Scientist: The target is a bacterial histidine kinase, possibly just one domain of it.

Target sequence: MENKTILIAVNDVFFYTKLRDALKPQGYTLEKARTHGEVADKAGALRPAAVVLNINDEGLDAFKALEALKSDVRSKSIPVLAFANHEEVDNWKRAQQLGVTKIVSRNEFSSRTLQLVQEVVGTGGAPRVPVAPPNATGDGSPSASGGTGAAHSA

Starting binder: SEELIEKIKSMSPDEKEFARKLAQMSNEELYEYAKKLMEDSEEETEELWEQAVKLKEAYLAMKAEEEAQQ

This is the structural model for those sequences.
Amino acid sequence: MENKTILIAVNDVFFYTKLRDALKPQGYTLEKARTHGEVADKAGALRPAAVVLNINDEGLDAFKALEALKSDVRSKSIPVLAFANHEEVDNWKRAQQLGVTKIVSRNEFSSRTLQLVQEVVGTGGAPRVPVAPPNATGDGSPSASGGTGAAHSA
Amino acid sequence: SEELIEKIKSMSPDEKEFARKLAQMSNEELYEYAKKLMEDSEEETEELWEQAVKLKEAYLAMKAEEEAQQ
């Protein structure tokens, strides 16, 4: 039997609604976690096929959730789809360093919700490190001293 | 309320359109909407409904502020 459980670490009503609308018709079972502790506890107990995580969630410390997920043998292999404000480059890089499977902008998440979840479930949890946020501006200079230059000034 | 208005202003066009649609609904209609989304989970329905009401109120406050500045 295929694992159809998705753990939703998303408190925002708009993004939660997008997830339900995209996933329920495809037969997924959605389990919600409201705090970083619930993410860790439910990931270990439920062994979901993926965790969806809003880096900018106001009710949930996403980085504490990621650290807990990756430090627990029961959950460290579970793929994580994250979305974030692409202009917050430090948050984006930190999420990548913590091993999210895929991180996308909020706009990309809302426009490709089902496809992104399916891609992440299909990876089996191995991290896929995406490139720098697509449009990091301001001091988004990718040529800052130690920079690889791979993070375009975008 | 200024914090809420600034949050709404920073939302994507799709997010703002969602908020606008919620603002067209009464709080009772929002409850039925949340109930439909959460199926039979009454605890989750109440939480989603409260969030939806707050988003509607923030959107309306933003629009009122914009109209007062015209």

Colleague: Every structure and outcome here is a computed prediction, not a measurement.

Scientist: Does Glu39Leu in the binder reduce predicted binding?

Colleague: Yes, it reduces it. Glu39 sits in a loop and forms salt bridges with the target's Arg20 and Lys24. Leucine cannot pair with those charges, which probably explains why no reliable pose emerges. Glu39 stays.

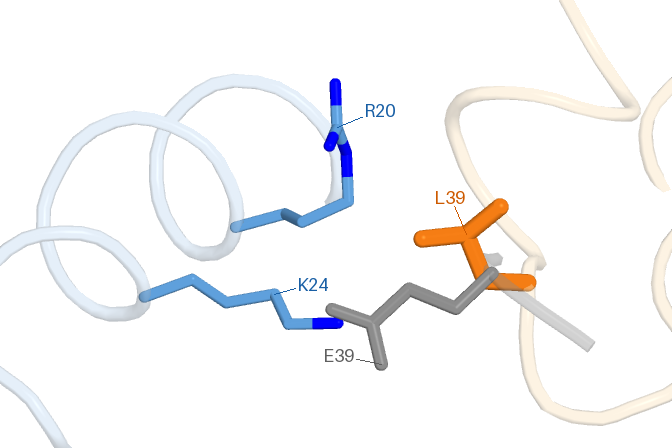
Glu39Leu beside the target's Arg20 and Lys24, with the old side chain gray, the new one orange and target residues blue. Here and below, any dashes link polar atoms that lie close in one sampled model; the description keeps to bonds found in a majority of the models.

Scientist: Might Lys7Leu make this a weaker binder?

Colleague: Not weaker, just equivalent in the prediction. Lys7, in helix 1, only grazes the target's Glu58, and leucine finds no lasting partner. The binder's Glu15 also slips off the target's Phe15, at no apparent cost. Lys7 stays.

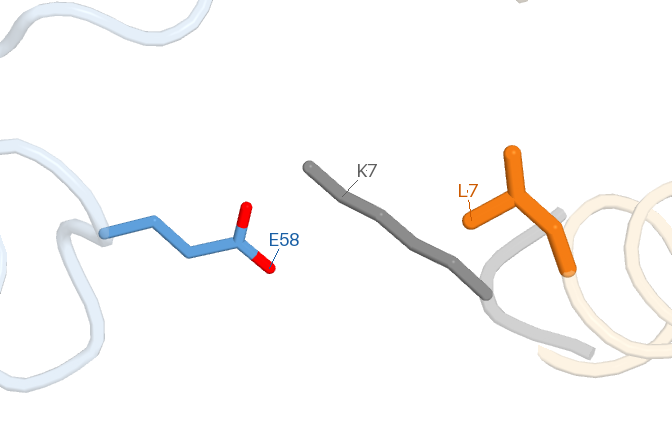
Lys7Leu near the target's Glu58.

Scientist: Is Asp14Asn + Glu15Phe + Phe18Tyr predicted to bind more strongly than the working design?

Colleague: No, more weakly, so it is dropped. All three lie in helix 2. Asp14 brushes the target's Phe14 and Ser110, Glu15 rests against its Phe14 and Phe15, and Phe18 covers its Val13, Phe14 and Thr17. The variant has no dependable pose. Extra bulk may crowd this largely hydrophobic patch, but no single substitution can be blamed.

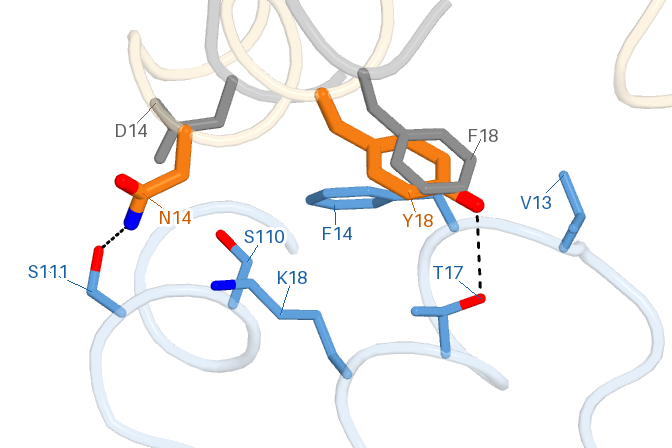
Phe18Tyr and Asp14Asn with the target's Val13, Phe14, Thr17, Lys18 and Ser110.

Scientist: Does Glu15Pro reduce binding?

Colleague: Yes, it is predicted to, and Glu15 stays. Proline removes a negative charge that sits close to the target's Asp12, yet the binder no longer docks convincingly. The rigid ring may disturb helix 2 or fail to replace glutamate's packing on the target's Phe14 and Phe15.

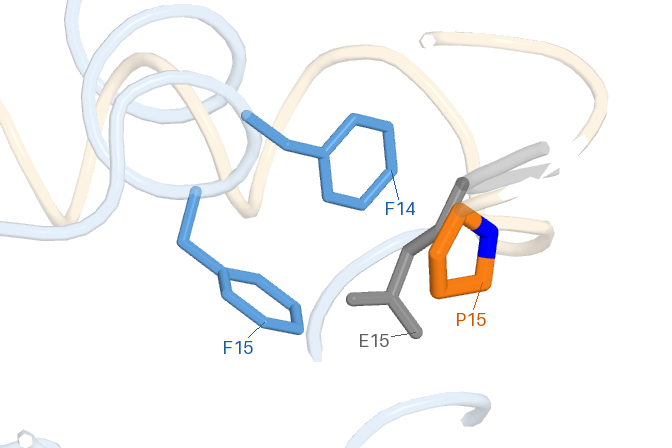
Glu15Pro laid onto the earlier design's pose, beside the target's Phe14 and Phe15.

Scientist: Could you tell me whether Glu43Arg weakens the binder?

Colleague: Yes, the prediction is a weaker binder. Glu43, in helix 4, forms a salt bridge with the target's Arg34. Arginine would swap that attraction for repulsion, a likely reason the pose becomes uncertain. Glu43 stays.

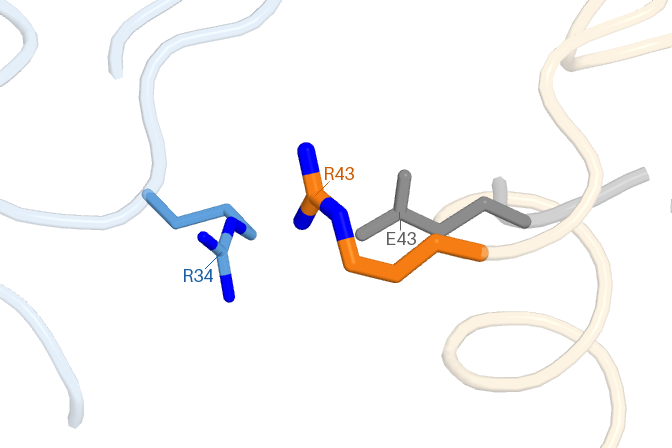
Glu43Arg beside the target's Arg34.

Scientist: Is Asp14Glu + Glu15Gln + Lys36Asn a stronger binder than the working design?

Colleague: Yes, it is predicted to be stronger. The longer Glu14 packs against the target's Phe14, forms a salt bridge with its Lys18 and hydrogen-bonds to its Ser110, where aspartate hardly made contact. Gln15 still leans on the target's Phe14, without the negative charge near its Asp12. Position 36, in helix 3, has no stable contact before or after, though neighboring Leu37 now packs against the target's Arg20. Better reach and less repulsion plausibly help, but the credit belongs to the set, which becomes the working design.

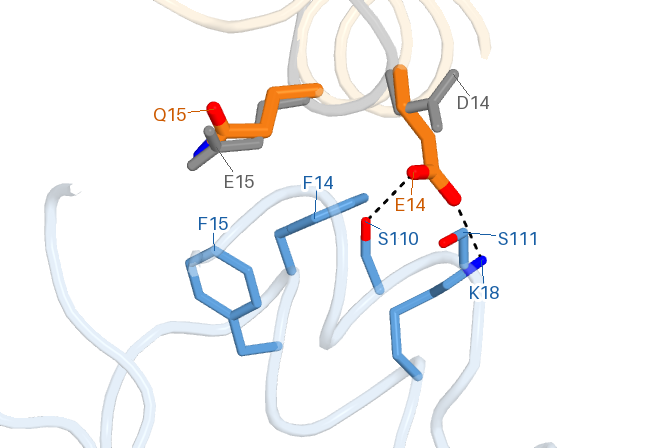
Asp14Glu and Glu15Gln with the target's Phe14, Phe15, Lys18 and Ser110.

Scientist: Does Leu48Met reduce binding?

Colleague: No, it greatly increases predicted binding. Leu48, in helix 4, touches only the target's Val13, while methionine also reaches its Tyr16 and Lys32. The longer, flexible side chain seems to fill space that branched leucine leaves open. The binder's Asn36 also gains a backbone hydrogen bond with the target's Arg20. Met48 joins the working design.

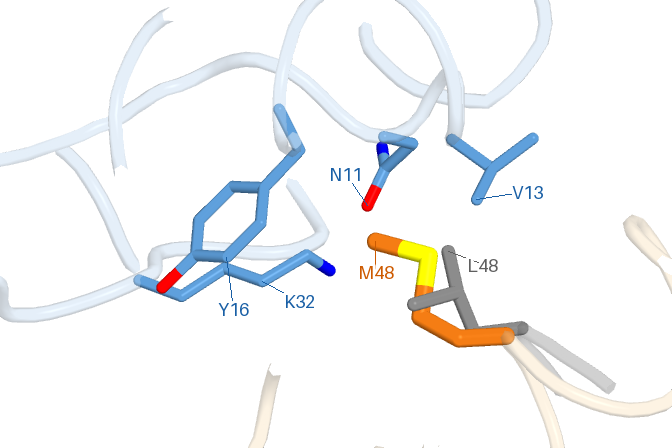
Leu48Met among the target's Asn11, Val13, Tyr16 and Lys32.

Scientist: I wonder whether Glu28Ala makes it a weaker binder.

Colleague: Not weaker, just equivalent as modelled. Neither side chain at this helix 3 position engages the target, so there is little to lose. Glu28 stays.

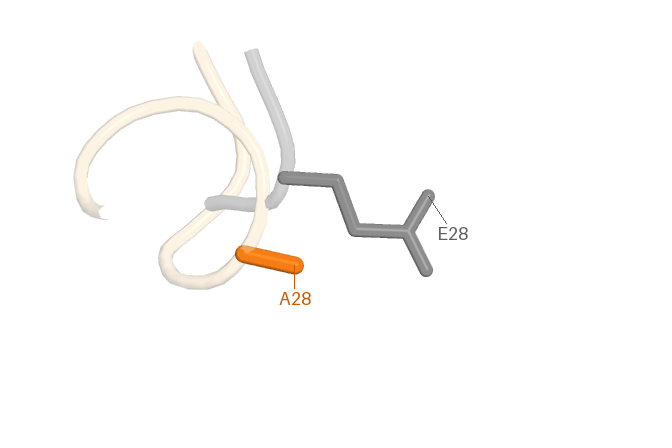
Glu28Ala, with no target residue close enough to show.

Scientist: Is Gln15Met + Phe18Trp + Met38Val stronger than the working design?

Colleague: No, it is predicted to be far weaker. The original side chains all pack against the target: Gln15 on its Phe14, Phe18 on its Val13, Phe14 and Thr17, and Met38, from helix 3, on its Tyr16. The variant finds no trustworthy pose. Tryptophan may be too large or valine too short, but their effects can't be separated. None is kept.

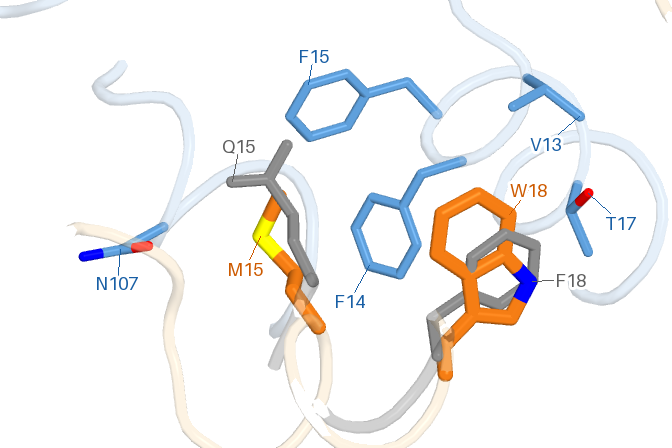
Phe18Trp and Gln15Met with the target's Val13, Phe14, Phe15 and Thr17.

Scientist: Does Leu4Met reduce binding?

Colleague: No, predicted binding holds. Neither residue makes lasting contact with the target from this spot in helix 1. The backbone hydrogen bond between the binder's Leu37 and the target's Arg20 disappears, without an evident penalty. Leu4 stays.

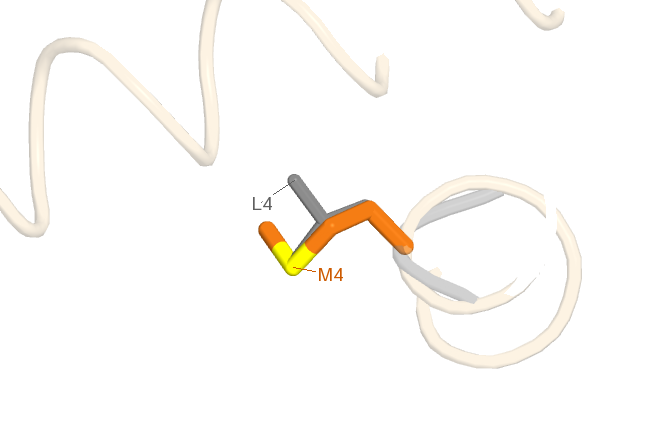
Leu4Met, with the old binder laid onto the new pose and no target residue close enough to show.

Scientist: Would Leu37Val give a weaker binder?

Colleague: Yes, a much weaker one in the prediction. Leu37, in helix 3, nestles against the target's Tyr16, Thr17 and Arg20. Valine keeps the backbone hydrogen bond to Arg20 and still touches Tyr16 and Arg20, but loses Thr17. The binder's Tyr33 also loses its hydrogen bond to that threonine. Valine is probably too short to fill the site, so Leu37 stays.

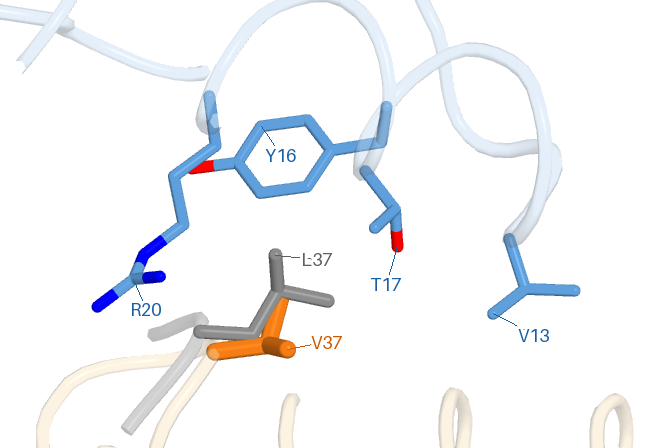
Leu37Val with the target's Val13, Tyr16, Thr17 and Arg20.

Scientist: Is Leu37Glu stronger than the working design?

Colleague: No, its predicted binding is far weaker. Glutamate keeps the backbone bond and packing with the target's Arg20, and even adds a salt bridge to it. But it gives up the target's Tyr16 and Thr17 and brings a negative charge near its Asp21. Together with valine, this suggests the site needs a hydrophobic side chain of leucine's reach. Leu37 again stays.

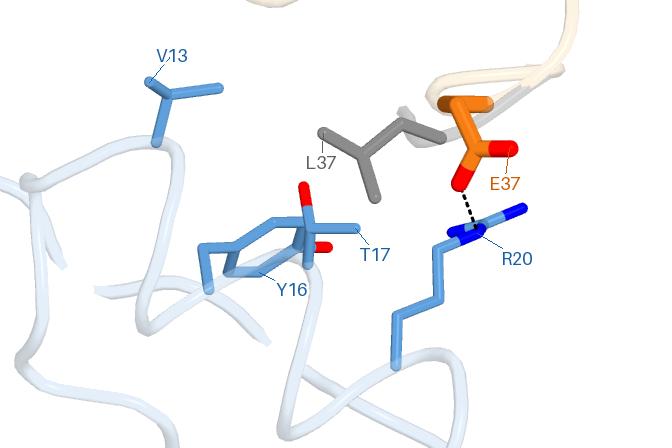
Leu37Glu with the target's Val13, Tyr16, Thr17 and Arg20.

Scientist: Does Tyr33Phe reduce binding?

Colleague: No, it increases predicted binding. Tyr33, in helix 3, hydrogen-bonds to the target's Thr17, whereas phenylalanine lacks the hydroxyl and packs against that residue instead. Threonine has a methyl group as well as a hydroxyl, and nonpolar contact may serve better here than a bond that must compete with water. Phe33 is carried forward.

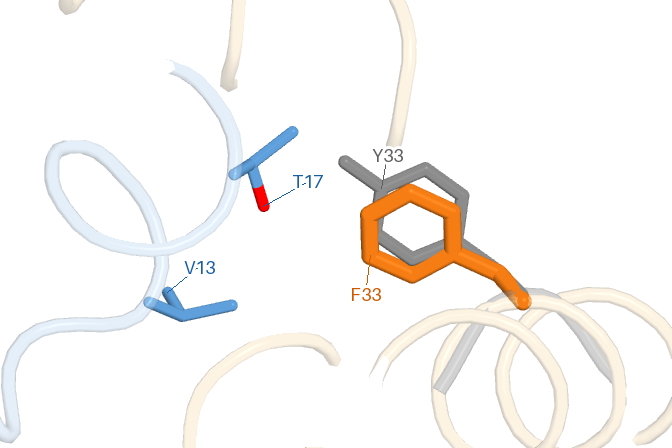
Tyr33Phe beside the target's Val13 and Thr17.

Scientist: Might the binder's Ala58Gly weaken it?

Colleague: Not weaker, just equivalent by prediction. This helix 4 position has no persistent target contact either way. Glycine tends to loosen helices, and the binder's Glu39 stops packing on the target's Arg20, but neither seems to matter here. Ala58 stays.

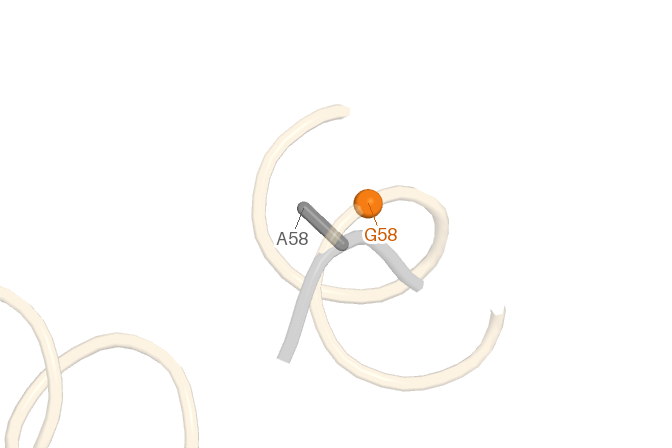
Ala58Gly, with no target residue close enough to show.

Scientist: Is Ser10Gly stronger than the working design?

Colleague: No, it is predicted to be equivalent. Neither residue holds on to the target from this part of helix 1. A salt bridge appears between the binder's Glu44 and the target's Lys32, without a clear benefit. Ser10 stays.

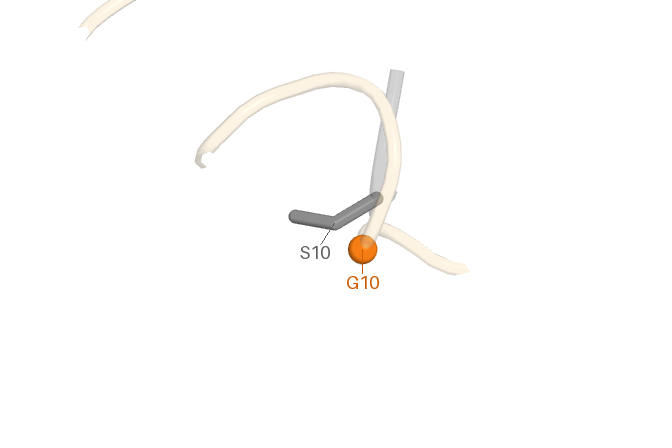
Ser10Gly, with no target residue close enough to show.

Scientist: Does Glu43Lys reduce binding?

Colleague: Yes, it reduces predicted binding. The salt bridge to the target's Arg34 gives way to positive charges side by side. The binder's Glu44 pairs with the target's Lys32, but apparently can't compensate. As with arginine, charge reversal is the likely problem, and Glu43 stays.

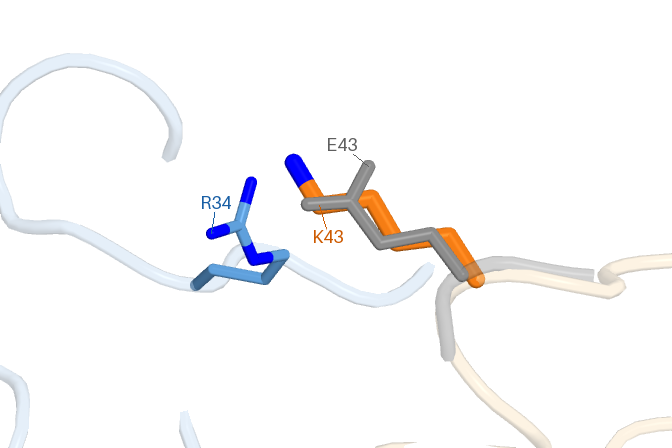
Glu43Lys beside the target's Arg34.

Scientist: Can you tell me whether Leu60Ile makes a weaker binder?

Colleague: Not weaker, just equivalent as computed. Both side chains stay clear of the target on this stretch of helix 4. The binder's Glu39 loses its packing on the target's Arg20, with little effect. Leu60 stays.

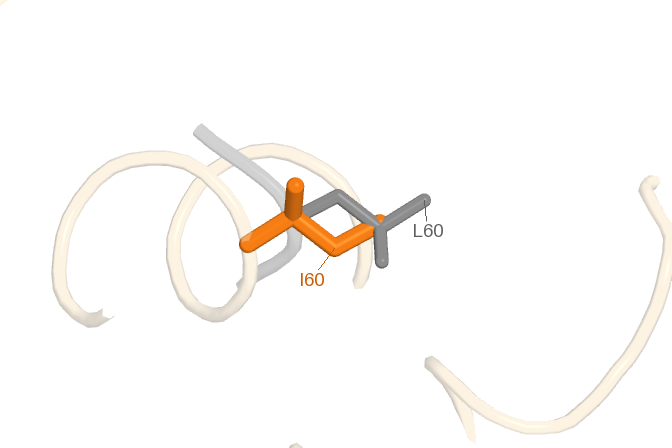
Leu60Ile, with no target residue close enough to show.

Scientist: Is Lys7Glu + Phe18Leu + Gln51Asn stronger than the working design?

Colleague: No, it is predicted to be much weaker. Lys7 by now forms a salt bridge with the target's Glu58, which glutamate loses. Leu18 keeps the target's Phe14 but lets go of its Val13 and Thr17. In helix 4, Gln51 hydrogen-bonds to the backbone of the target's Asn11 and Val13 and packs on its Asp12 and Val13; the shorter asparagine keeps only the Asn11 bond. The binder's Glu14 also loses its bond to the target's Ser110.

There is new packing, from the binder's Glu14, Phe33 and Glu44 onto the target's Lys18, Val13 and Lys32 respectively, but it seems too little. The losses can't be pinned on one substitution, and none is kept.

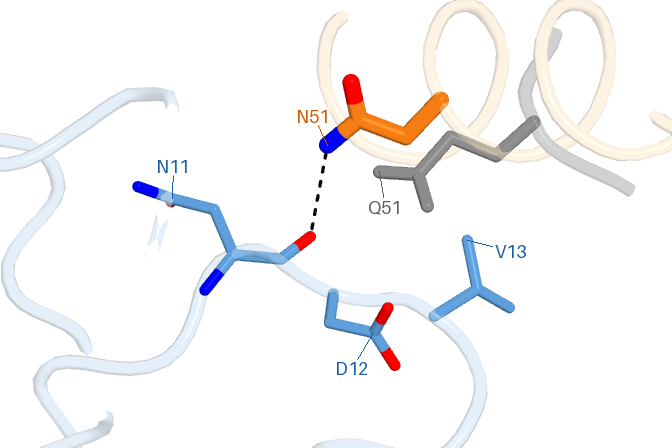
Gln51Asn with the target's Asn11, Asp12 and Val13.

Scientist: Which design comes out best overall?

Colleague: The one with Asp14Glu + Glu15Gln + Tyr33Phe + Lys36Asn + Leu48Met. It is predicted to bind far better than the start, with a confidently modelled interface.

Final binder: SEELIEKIKSMSPEQKEFARKLAQMSNEELYEFAKNLMEDSEEETEEMWEQAVKLKEAYLAMKAEEEAQQ

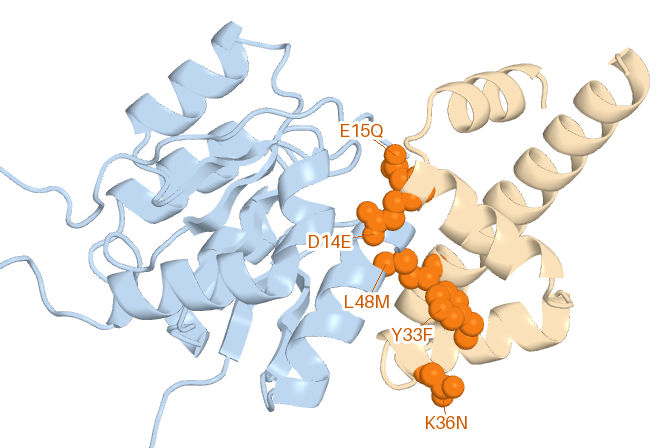
The whole final complex, with the target pale blue, the binder pale orange and the side chains that differ from the start as orange spheres.

Scientist: So what does this target want from a binder?

Colleague: The predictions favor well-fitted hydrophobic side chains over the target's Val13, Phe14, Tyr16 and Thr17. The clearest evidence is for the binder's Leu37, flexible Met48 and hydroxyl-free Phe33. Phe18 and Met38 share that surface and Gln51 reaches the neighboring target backbone, though these were only changed in combinations.

Around that core, they favor acids facing the target's bases: Glu39 toward Arg20 and Lys24, and Glu43 and the untested Glu47 toward Arg34. Glu14, reaching the target's Lys18, and neutral Gln15 are supported only as a set with Asn36.

They disfavor shortening or charging binder position 37, removing the acid at 39, reversing the charge at 43 and placing proline at 15. Substitutions away from the interface, at binder positions 4, 10, 28, 58 and 60, leave predicted binding about where it was.